The target is the ECU07_0355 protein from Encephalitozoon.

Target sequence: MPWYHIQDKKLKLTVRAKPNARNTSIREVTDTEVVVNISAPPADNKANKELVEFISKMLKVPKSLIKIVAGTTCAIKTVVIGTWEGSAGDLEAAVGEMLE

Starting antibody Fv, numbered sequentially along each chain: VH: DVQLQESGPSLVKPSQTLSLTCSVTGDSVTSDNWSWIRKFPGNRLEYMGYVRVSGSTNYNPSLKSRISITRDTSKNQYYLDLNSVTTEDTATYYCANGAPGYWGQGTLVTVSA VL: DIVLTQSPATLSVTPGNSVSLSCRASQSVKKALHWYQQKSHESPRLLIKFRNLRASGIPSRFSGSGSGTDFTLSINSVETEDFGMYFCQQFKNGIMTFGGGTKLEIK

Co-folded model of the target and the binder:
């Protein structure tokens, strides 16, 4: 399973969240997941909110288009961007800009 | 499978416009970013630019005054126009998708008087 | 502009031996360094994304490492099909640049 899937302008990401990091950034890209450092603590949905904000900035899409559809309480999350006008190349470039 | 094929002249005179076509099969020209990349004698690769899914373009600043990349969705093609060529524009020209995993076979264009 | 400098320009190797190819960036590209192979009369082929992630169908004898400005492509037990050109590539700030290439040839 690759770390992303684009179909019909929907983008699905497989994210491994690492809360309580010094800075919010992309730590690593693997075959199956993108590993994201999140500075917020895991408590009170703060890490999930910060993850959505980070993805919104990285992809330049509104937060309202970004939804964690699985794994909201798990380290591994499925995130869907409801309308993604970019390509796989745009995604990879955006991820590259945010790599630690 | 995405396939890309370059077409156009193999010989262009200095000061003319180099015009190339990339025919795309296996994907829509509106579903990806589509690039032009060239390889000079001596094996140096140069990114020239791409057209985005949105239709907007991104060009190498060194070429920005001379380059145009456009597309035709009805033919599923995209195009390179490079104005005012010199012998230094002699290269093998490739079309490619934007994250380049798929490349055309390349077409050698010689600029010679 | 980020300049990618590859060394050596040419590397001669006997099949079965291992080699390392270097790519140095003029400024940090963090982990976003990619590798391509181009054999004679073929189009470039993606080998490795993000310095160490092999593309689909790439044999495990290819591996990559590095971060920041210094990157290495390693080929363990070179096979005859591996001879050709190798390029590193980066795409920081929407500007794609390639290294000058390393030619891998039979000794």
């Amino acid at each position: 399973m690759p770390w992303y899937h684009i179909q019909d302008k929907k983008l699905k990401l497989t994210v491994r969240a690492k809360p309580n990091a010094r800075n919010t950034s992309i730590r690593e890209v693997t075959d199956t997941e993108v590993v994201v450092n999140i500075s917020a603590p895991p408590a009170d949905n703060k890490a999930n909110k910060e993850l959505v904000e980070f993805i919104s900035k990285m992809l330049k899409v509104p937060k309202s288009l970004i939804k964690i559809v699985a794994g909201t309480t798990c380290a591994i999350k499925t995130v869907v961007i409801g309308t993604w006008e970019g390509s796989a190349g745009d995604l990879e470039a955006a991820v590259g800009e945010m790599l630690e | 499978d995405v396939q890309l094929q370059e077409s156009g002249p193999s010989l262009v005179k200095p000061s003319q416009t180099l015009s190339l076509t990339c025919s795309v099969t296996g994907d829509s020209v509106t579903s990806d970013n589509w690039s032009w990349i060239r390889k000079f004698p001596g094996n140096r690769l140069e990114y020239m630019g791409y057209v985005r899914v949105s239709g907007s373009t991104n060009y190498n600043p060194s070429l920005k005054s001379r380059i145009s990349i456009t597309r035709d969705t009805s033919k599923n093609q995209y195009y390179l126009d490079l104005n005012s060529v010199t012998t230094e524009d002699t290269a093998t020209y490739y079309c490619a998708n934007g994250a380049p995993g798929y490349w055309g076979q390349g077409t050698l264009v010689t600029v010679s008087a | 502009d980020i300049v990618l400098t590859q060394s050596p320009a040419t590397l001669s190797v006997t099949p079965g031996n291992s080699v390392s190819l270097s790519c140095r960036a003029s400024q940090s590209v963090k982990k976003a360094l990619h590798w391509y192979q181009q054999k004679s009369h073929e189009s470039p082929r993606l080998l490795i994304k993000f310095r160490n992630l092999r593309a689909s169908g790439i044999p495990s004898r290819f591996s990559g490492s590095g971060s920041g400005t210094d990157f290495t492509l390693s080929i363990n037990s070179v096979e005859t099909e591996d001879f050709g050109m190798y390029f590193c590539q980066q795409f920081k700030n929407g500007i794609m640049t390639f290294g000058g290439g390393t030619k891998l040839e039979i000794k």

All structures and binding outcomes here are computed predictions, not measurements.

## Round 1

What happens with serine in place of heavy-chain Asp32 and asparagine in place of both light-chain Phe50 and Gly94?

Prediction: The variant ranks far worse than the starting design and has no reliable pose. Originally, heavy-chain Asp32 hydrogen-bonds to target Ser87, light-chain Gly94 grazes target Glu97, and light-chain Phe50 rests against target Val29, Glu92, Val95 and Leu99. A polar amide probably suits that largely hydrophobic patch poorly, though no change is isolated.

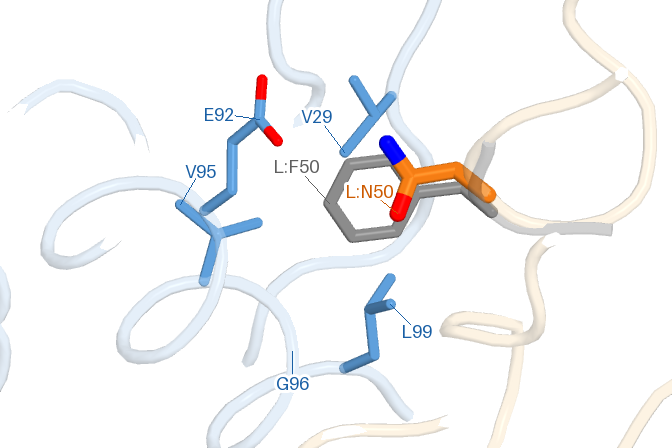
Light-chain Phe50 (gray) to asparagine (orange), overlaid on the earlier pose, with target Val29, Val95 and Leu99 (blue). Only one of the repeated predictions is pictured each time, with dashes for its possible hydrogen bonds; the text counts only contacts that most of the models share.

## Round 2

How does leucine fare in place of light-chain Arg51?

Prediction: It gives a much poorer predicted binder, with no dependable pose. The arginine only brushes target Glu28, so direct contacts do not explain the drop.

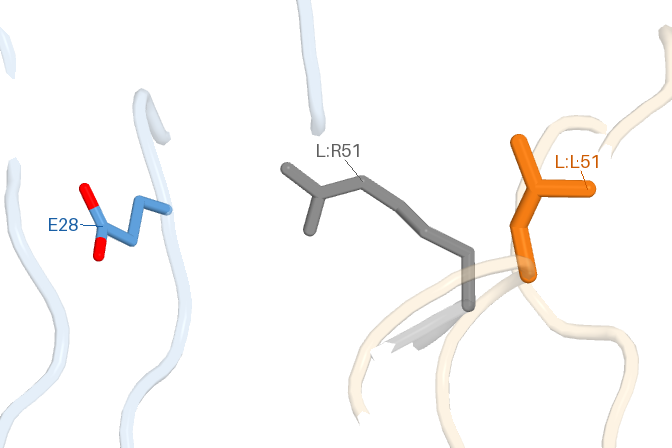
Light-chain Arg51 to leucine, beside target Glu28.

## Round 3

What if the light chain takes phenylalanine in place of Lys31, asparagine in place of Lys49 and valine in place of Phe50?

Prediction: The design ranks far worse, and its placement is uncertain. In the current lead, light-chain Lys31 hydrogen-bonds to the backbone of target Arg27, and light-chain Lys49 forms a salt bridge with target Glu92. Losing either lysine or the aromatic ring could be responsible.

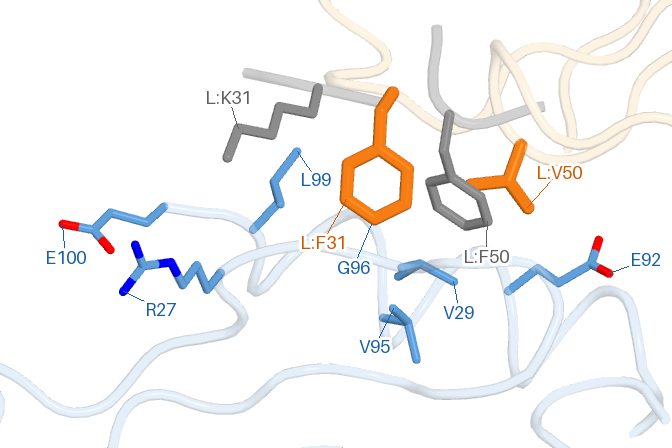
Light-chain Lys31 to phenylalanine and Phe50 to valine, with target Arg27, Glu92 and Leu99.

## Round 4

What does tyrosine do in place of heavy-chain Val53?

Prediction: The result is a poorer predicted binder. The valine lightly touches the target loop of Glu85, Gly86 and Ser87. A bulky ring may be hard to accommodate there, but no reliable pose is available to confirm this.

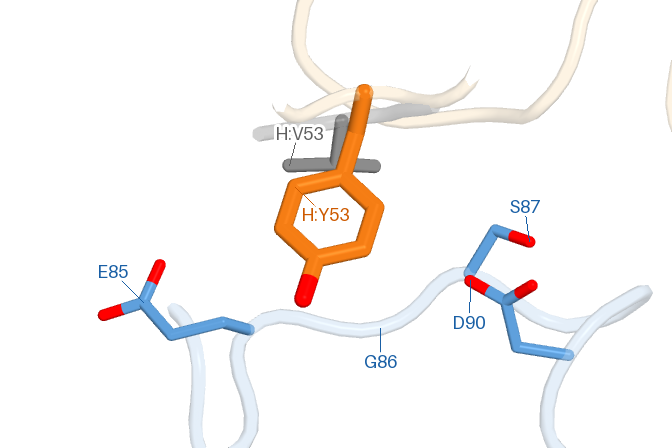
Heavy-chain Val53 to tyrosine, near target Glu85, Gly86 and Ser87.

## Round 5

How does the design respond to leucine in place of light-chain Phe50 and arginine in place of both light-chain Lys92 and Asn93?

Prediction: It ranks far worse, without a clear binding position. In the current lead, light-chain Lys92 grazes target Glu97, to which light-chain Asn93 makes a backbone hydrogen bond. Leucine may cover the hydrophobic patch less fully than phenylalanine, but the arginines could also contribute.

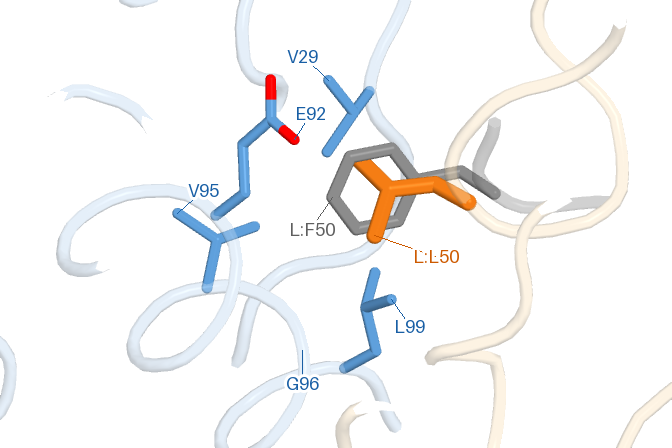
Light-chain Phe50 to leucine, with target Val29, Val95 and Leu99.

## Round 6

What about valine in place of light-chain Phe50, on its own?

Prediction: This is a much poorer predicted binder, with no trustworthy pose. Valine is hydrophobic but short and branched, and probably cannot span target Val29, Glu92, Val95 and Leu99 as the ring does. Being nonpolar is apparently not enough.

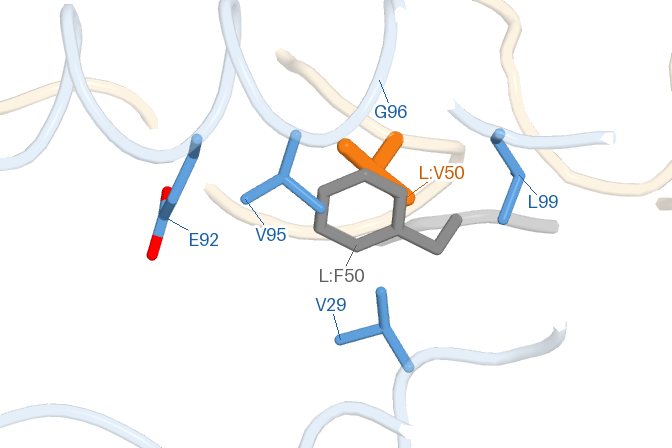
Light-chain Phe50 to valine, with target Val29, Glu92, Val95 and Leu99.

## Round 7

What follows from tyrosine in place of light-chain Lys31?

Prediction: The variant ranks far worse and cannot be placed reliably. The flexible lysine lies against target Leu99 while hydrogen-bonding to the backbone of target Arg27. A rigid ring may be unable to do both.

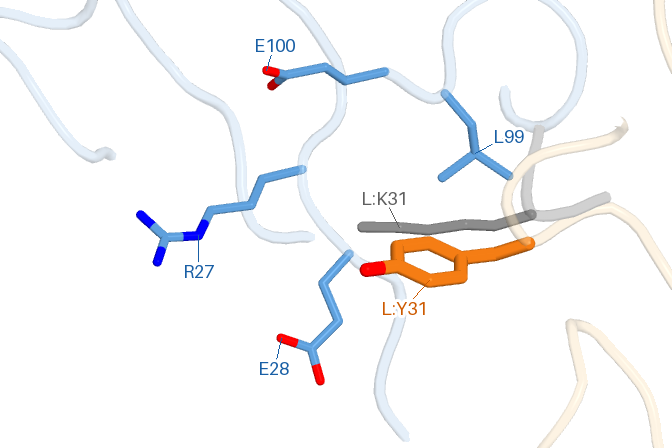
Light-chain Lys31 to tyrosine, near target Arg27 and Leu99.

## Round 8

What is the effect of aspartate in place of heavy-chain Asn33, asparagine in place of light-chain Arg51 and arginine in place of light-chain Lys92?

Prediction: The combination ranks worse, and its pose is uncertain. Heavy-chain Asn33 hydrogen-bonds to target Ser87 and Asp90, so aspartate could bring two negative charges together. Removing light-chain Arg51 is also suspect, given round 2, but the effects cannot be separated.

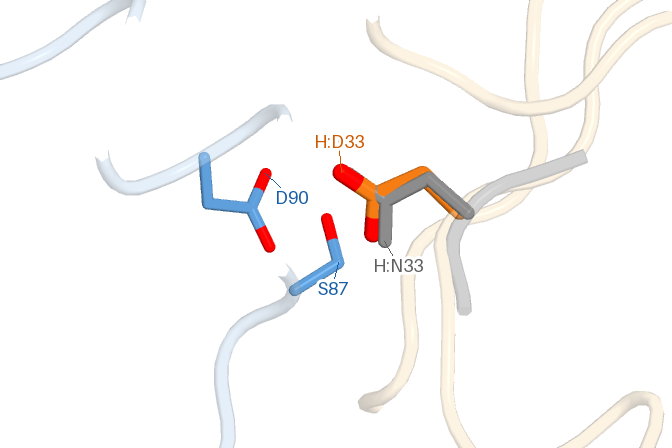
Heavy-chain Asn33 to aspartate, overlaid on the earlier pose, with target Ser87 and Asp90.

## Round 9

What happens with tyrosine in place of each of light-chain Phe50, Lys92 and Asn93?

Prediction: A much poorer predicted binder results, with no settled pose. The first tyrosine would bring a hydroxyl to the hydrophobic patch, while the others would add bulk near target Glu97. Either could disturb the fit.

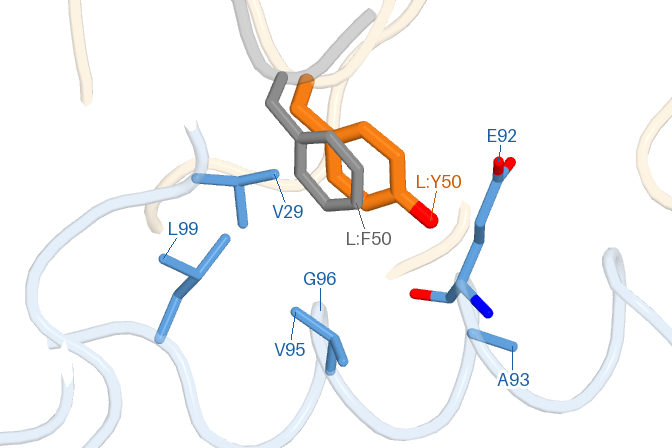
Light-chain Phe50 to tyrosine, overlaid on the earlier pose, with target Val29, Val95 and Leu99.

## Round 10

How do aspartate in place of heavy-chain Asn33, histidine in place of heavy-chain Arg52 and arginine in place of light-chain Lys92 fare together?

Prediction: The design ranks better and becomes the current lead, carrying all three changes forward. Heavy-chain His52 hydrogen-bonds to target Asp90, where the old arginine has no steady contact. Light-chain Arg92 lies against target Glu97 and forms a salt bridge with it. Heavy-chain Asp33 keeps the bond to target Ser87, though it sits near the like charge of target Asp90.

Elsewhere, heavy-chain Val53 settles against target Ser87, while light-chain Lys31 and Asn93 lose their hydrogen bonds to target Arg27 and Glu97, respectively. Round 8 shares two of these changes, so the difference may lie in gaining the histidine, keeping light-chain Arg51, or both.

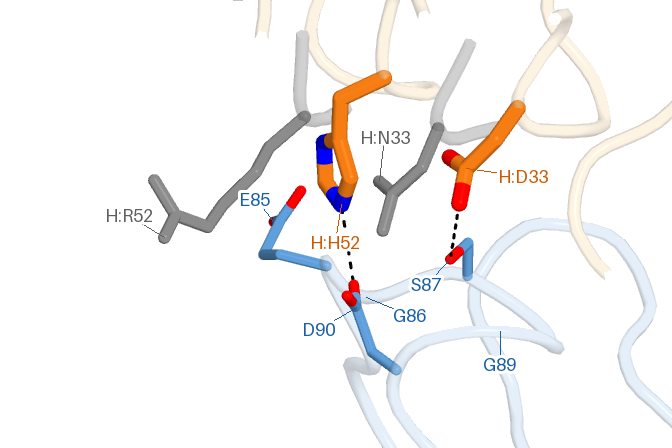
Heavy-chain Asn33 to aspartate and Arg52 to histidine, with target Ser87 and Asp90.

## Round 11

What does threonine do in place of heavy-chain Ala99?

Prediction: It makes a better predicted binder and joins the current lead. Alanine only skims target Glu92, whereas threonine rests against target Ala88. The slightly larger side chain probably fills space that alanine leaves open.

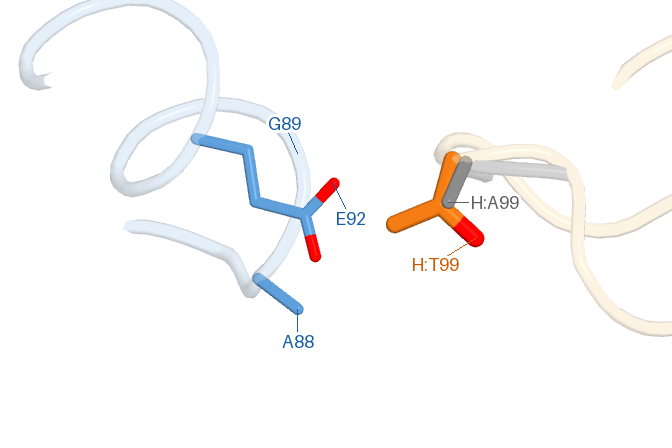
Heavy-chain Ala99 to threonine, near target Ala88 and Glu92.

## Round 12

What about serine in place of light-chain Phe91?

Prediction: The variant ranks far worse. Neither residue touches the target steadily at this stage, yet the pose shifts. Some contacts form, but heavy-chain Thr99 leaves target Ala88, light-chain Phe50 leaves target Val29, and light-chain Lys30 loses a hydrogen bond to the backbone of target Glu97. The ring may help hold the binding loops in position.

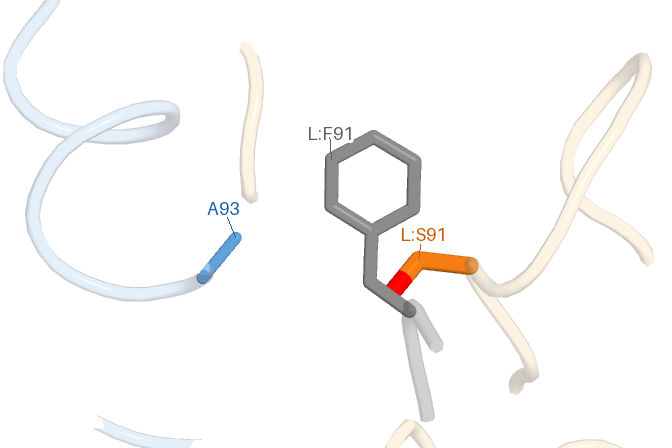
Light-chain Phe91 to serine, beside target Ala93.

## Round 13

How does asparagine fare in place of light-chain Arg92?

Prediction: It yields a much poorer predicted binder. The arginine's packing and salt bridge with target Glu97 give way to a glancing touch. This single change suggests that reach and positive charge matter here.

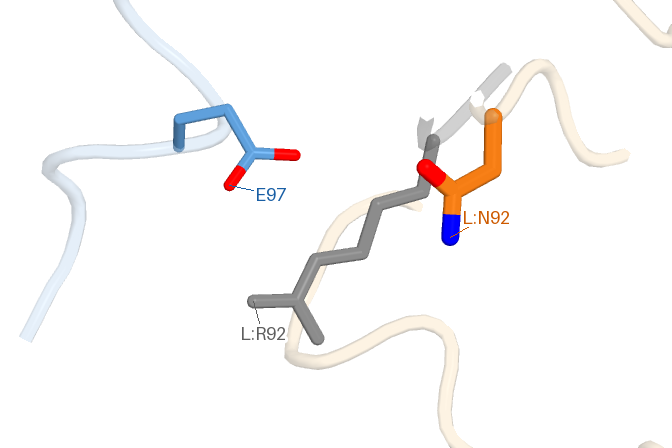
Light-chain Arg92 to asparagine, beside target Glu97.

## Round 14

What follows from tyrosine in place of light-chain Phe91?

Prediction: The design ranks about the same, and the current lead keeps phenylalanine. Tyrosine adds only a faint contact with target Gly89. Together with the serine result, this suggests that the ring matters and the hydroxyl adds little.

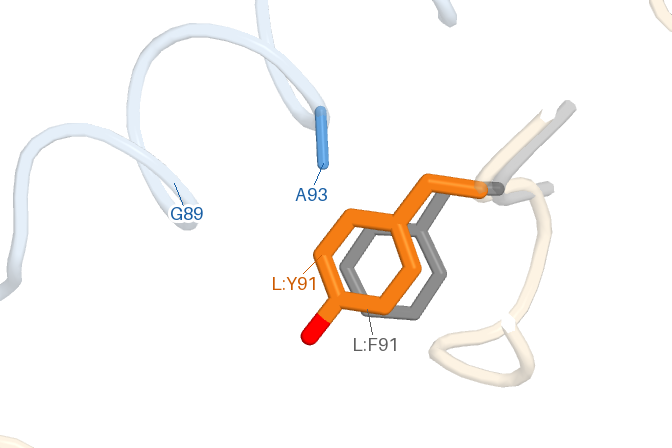
Light-chain Phe91 to tyrosine, near target Gly89 and Ala93.

## Round 15

What is the effect of glutamate in place of heavy-chain Asp33?

Prediction: The variant ranks far worse and lacks a reliable pose. The charge is unchanged, so the extra methylene probably spoils the fit where aspartate hydrogen-bonds to target Ser87.

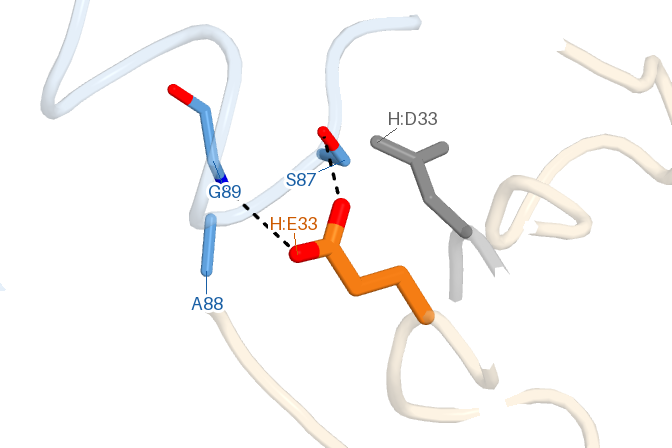
Heavy-chain Asp33 to glutamate, with target Ser87, Ala88 and Gly89.

## Round 16

What happens with arginine in place of heavy-chain Gly98?

Prediction: This is a better predicted binder, and it becomes the current lead. Glycine makes no steady contact, but arginine lies against target Gly89 and forms a salt bridge with target Asp90. Its charge may also ease the repulsion between that residue and heavy-chain Asp33. Light-chain Lys49 and Phe91 gain packing against target Glu92 and Ala93, respectively, while heavy-chain Thr99 leaves target Ala88.

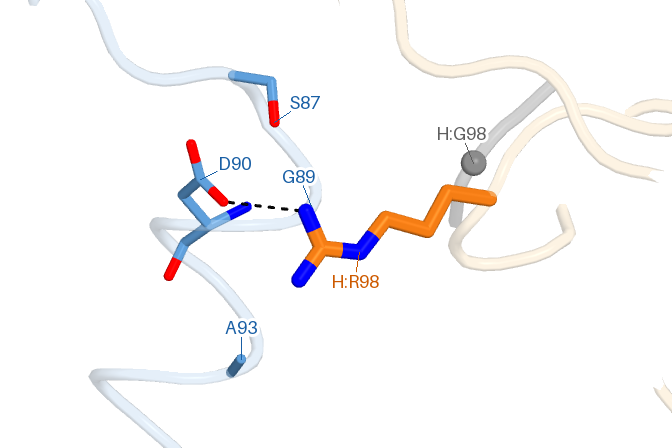
Heavy-chain Gly98 to arginine, with target Gly89 and Asp90.

## Round 17

How does the design respond to methionine in place of heavy-chain Asp33?

Prediction: It ranks far worse. Methionine removes the like-charge pairing and rests against target Gly89 and Asp90, but gives up the hydrogen bond to target Ser87. Heavy-chain Arg98 loses both its packing and its salt bridge, and light-chain Lys49 loses its packing against target Glu92. Methionine appears to compete with the arginine for the same surface.

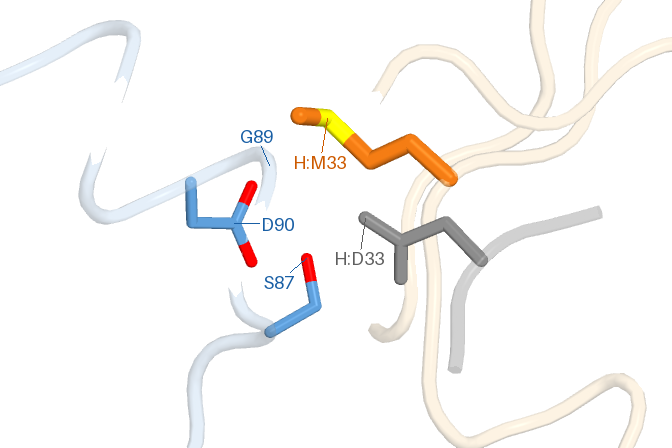
Heavy-chain Asp33 to methionine, with target Ser87, Gly89 and Asp90.

## Round 18

What does tyrosine in place of heavy-chain Val53 do in the current lead?

Prediction: It gives a much poorer predicted binder. Where valine touches target Ser87, tyrosine covers target Glu85, Gly86 and Ser87 and hydrogen-bonds to the backbone of the first two. Heavy-chain Thr99 also gains a hydrogen bond to target Glu92. However, light-chain Lys49, Phe91 and Arg92 lose their packing against the target helix. Accommodating the ring seems to cost more elsewhere than it gains locally, consistent with round 4.

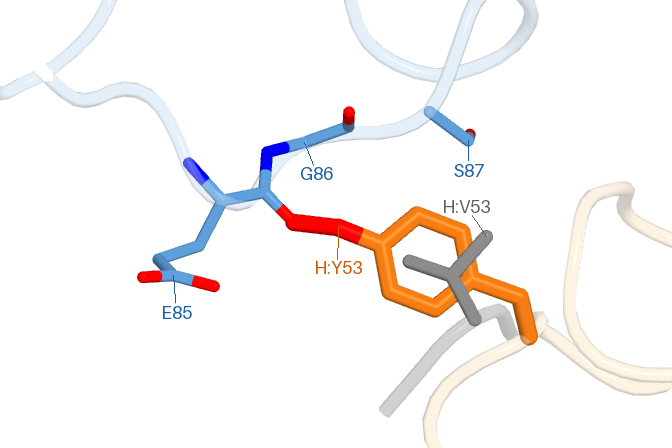
Heavy-chain Val53 to tyrosine, with target Glu85, Gly86 and Ser87.

## What the predictions favor

The best design is the lead from round 16, which ranks far better than the start and has a confidently predicted interface. Its changes give heavy-chain Asp33, His52, Arg98 and Thr99, and light-chain Arg92.

Final design: VH: DVQLQESGPSLVKPSQTLSLTCSVTGDSVTSDDWSWIRKFPGNRLEYMGYVHVSGSTNYNPSLKSRISITRDTSKNQYYLDLNSVTTEDTATYYCANRTPGYWGQGTLVTVSA VL: DIVLTQSPATLSVTPGNSVSLSCRASQSVKKALHWYQQKSHESPRLLIKFRNLRASGIPSRFSGSGSGTDFTLSINSVETEDFGMYFCQQFRNGIMTFGGGTKLEIK

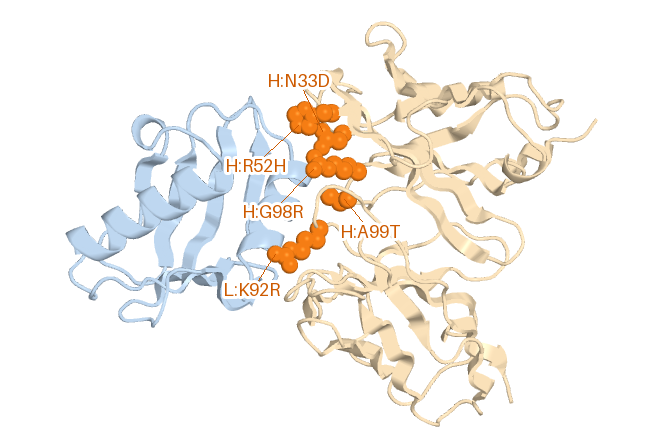
The final complex, with the target pale blue, the binder pale orange and side chains that differ from the start as orange spheres.

The predictions favor phenylalanine at light-chain position 50, covering the target's hydrophobic patch of Val29, Val95 and Leu99. Around it, light-chain Leu53 meets target Val29, Thr30 and Asp31, light-chain Ala32 meets target Gly96, and light-chain Lys30 and Lys31 hydrogen-bond to the target backbone. Light-chain position 91, near target Ala93, appears to need an aromatic ring.

Along the target's acidic helix, long positive side chains are favored: heavy-chain Arg98 pairs with target Asp90, light-chain Lys49 with target Glu92, and light-chain Arg92 with target Glu97. The other heavy-chain contacts are more compact. Heavy-chain Asp33 and His52 hydrogen-bond to target Ser87 and Asp90, while heavy-chain Val53 and Thr99 rest against target Ser87 and Glu92.

The predictions argue against shrinking light-chain Phe50 or Phe91, lengthening heavy-chain Asp33, or putting tyrosine at heavy-chain position 53 or light-chain position 31. They also disfavor the neutral replacements tried for light-chain Arg92 and Arg51, although the latter hardly contacts the target. Extra local contacts are not favored when they come at the expense of packing and salt bridges along the helix.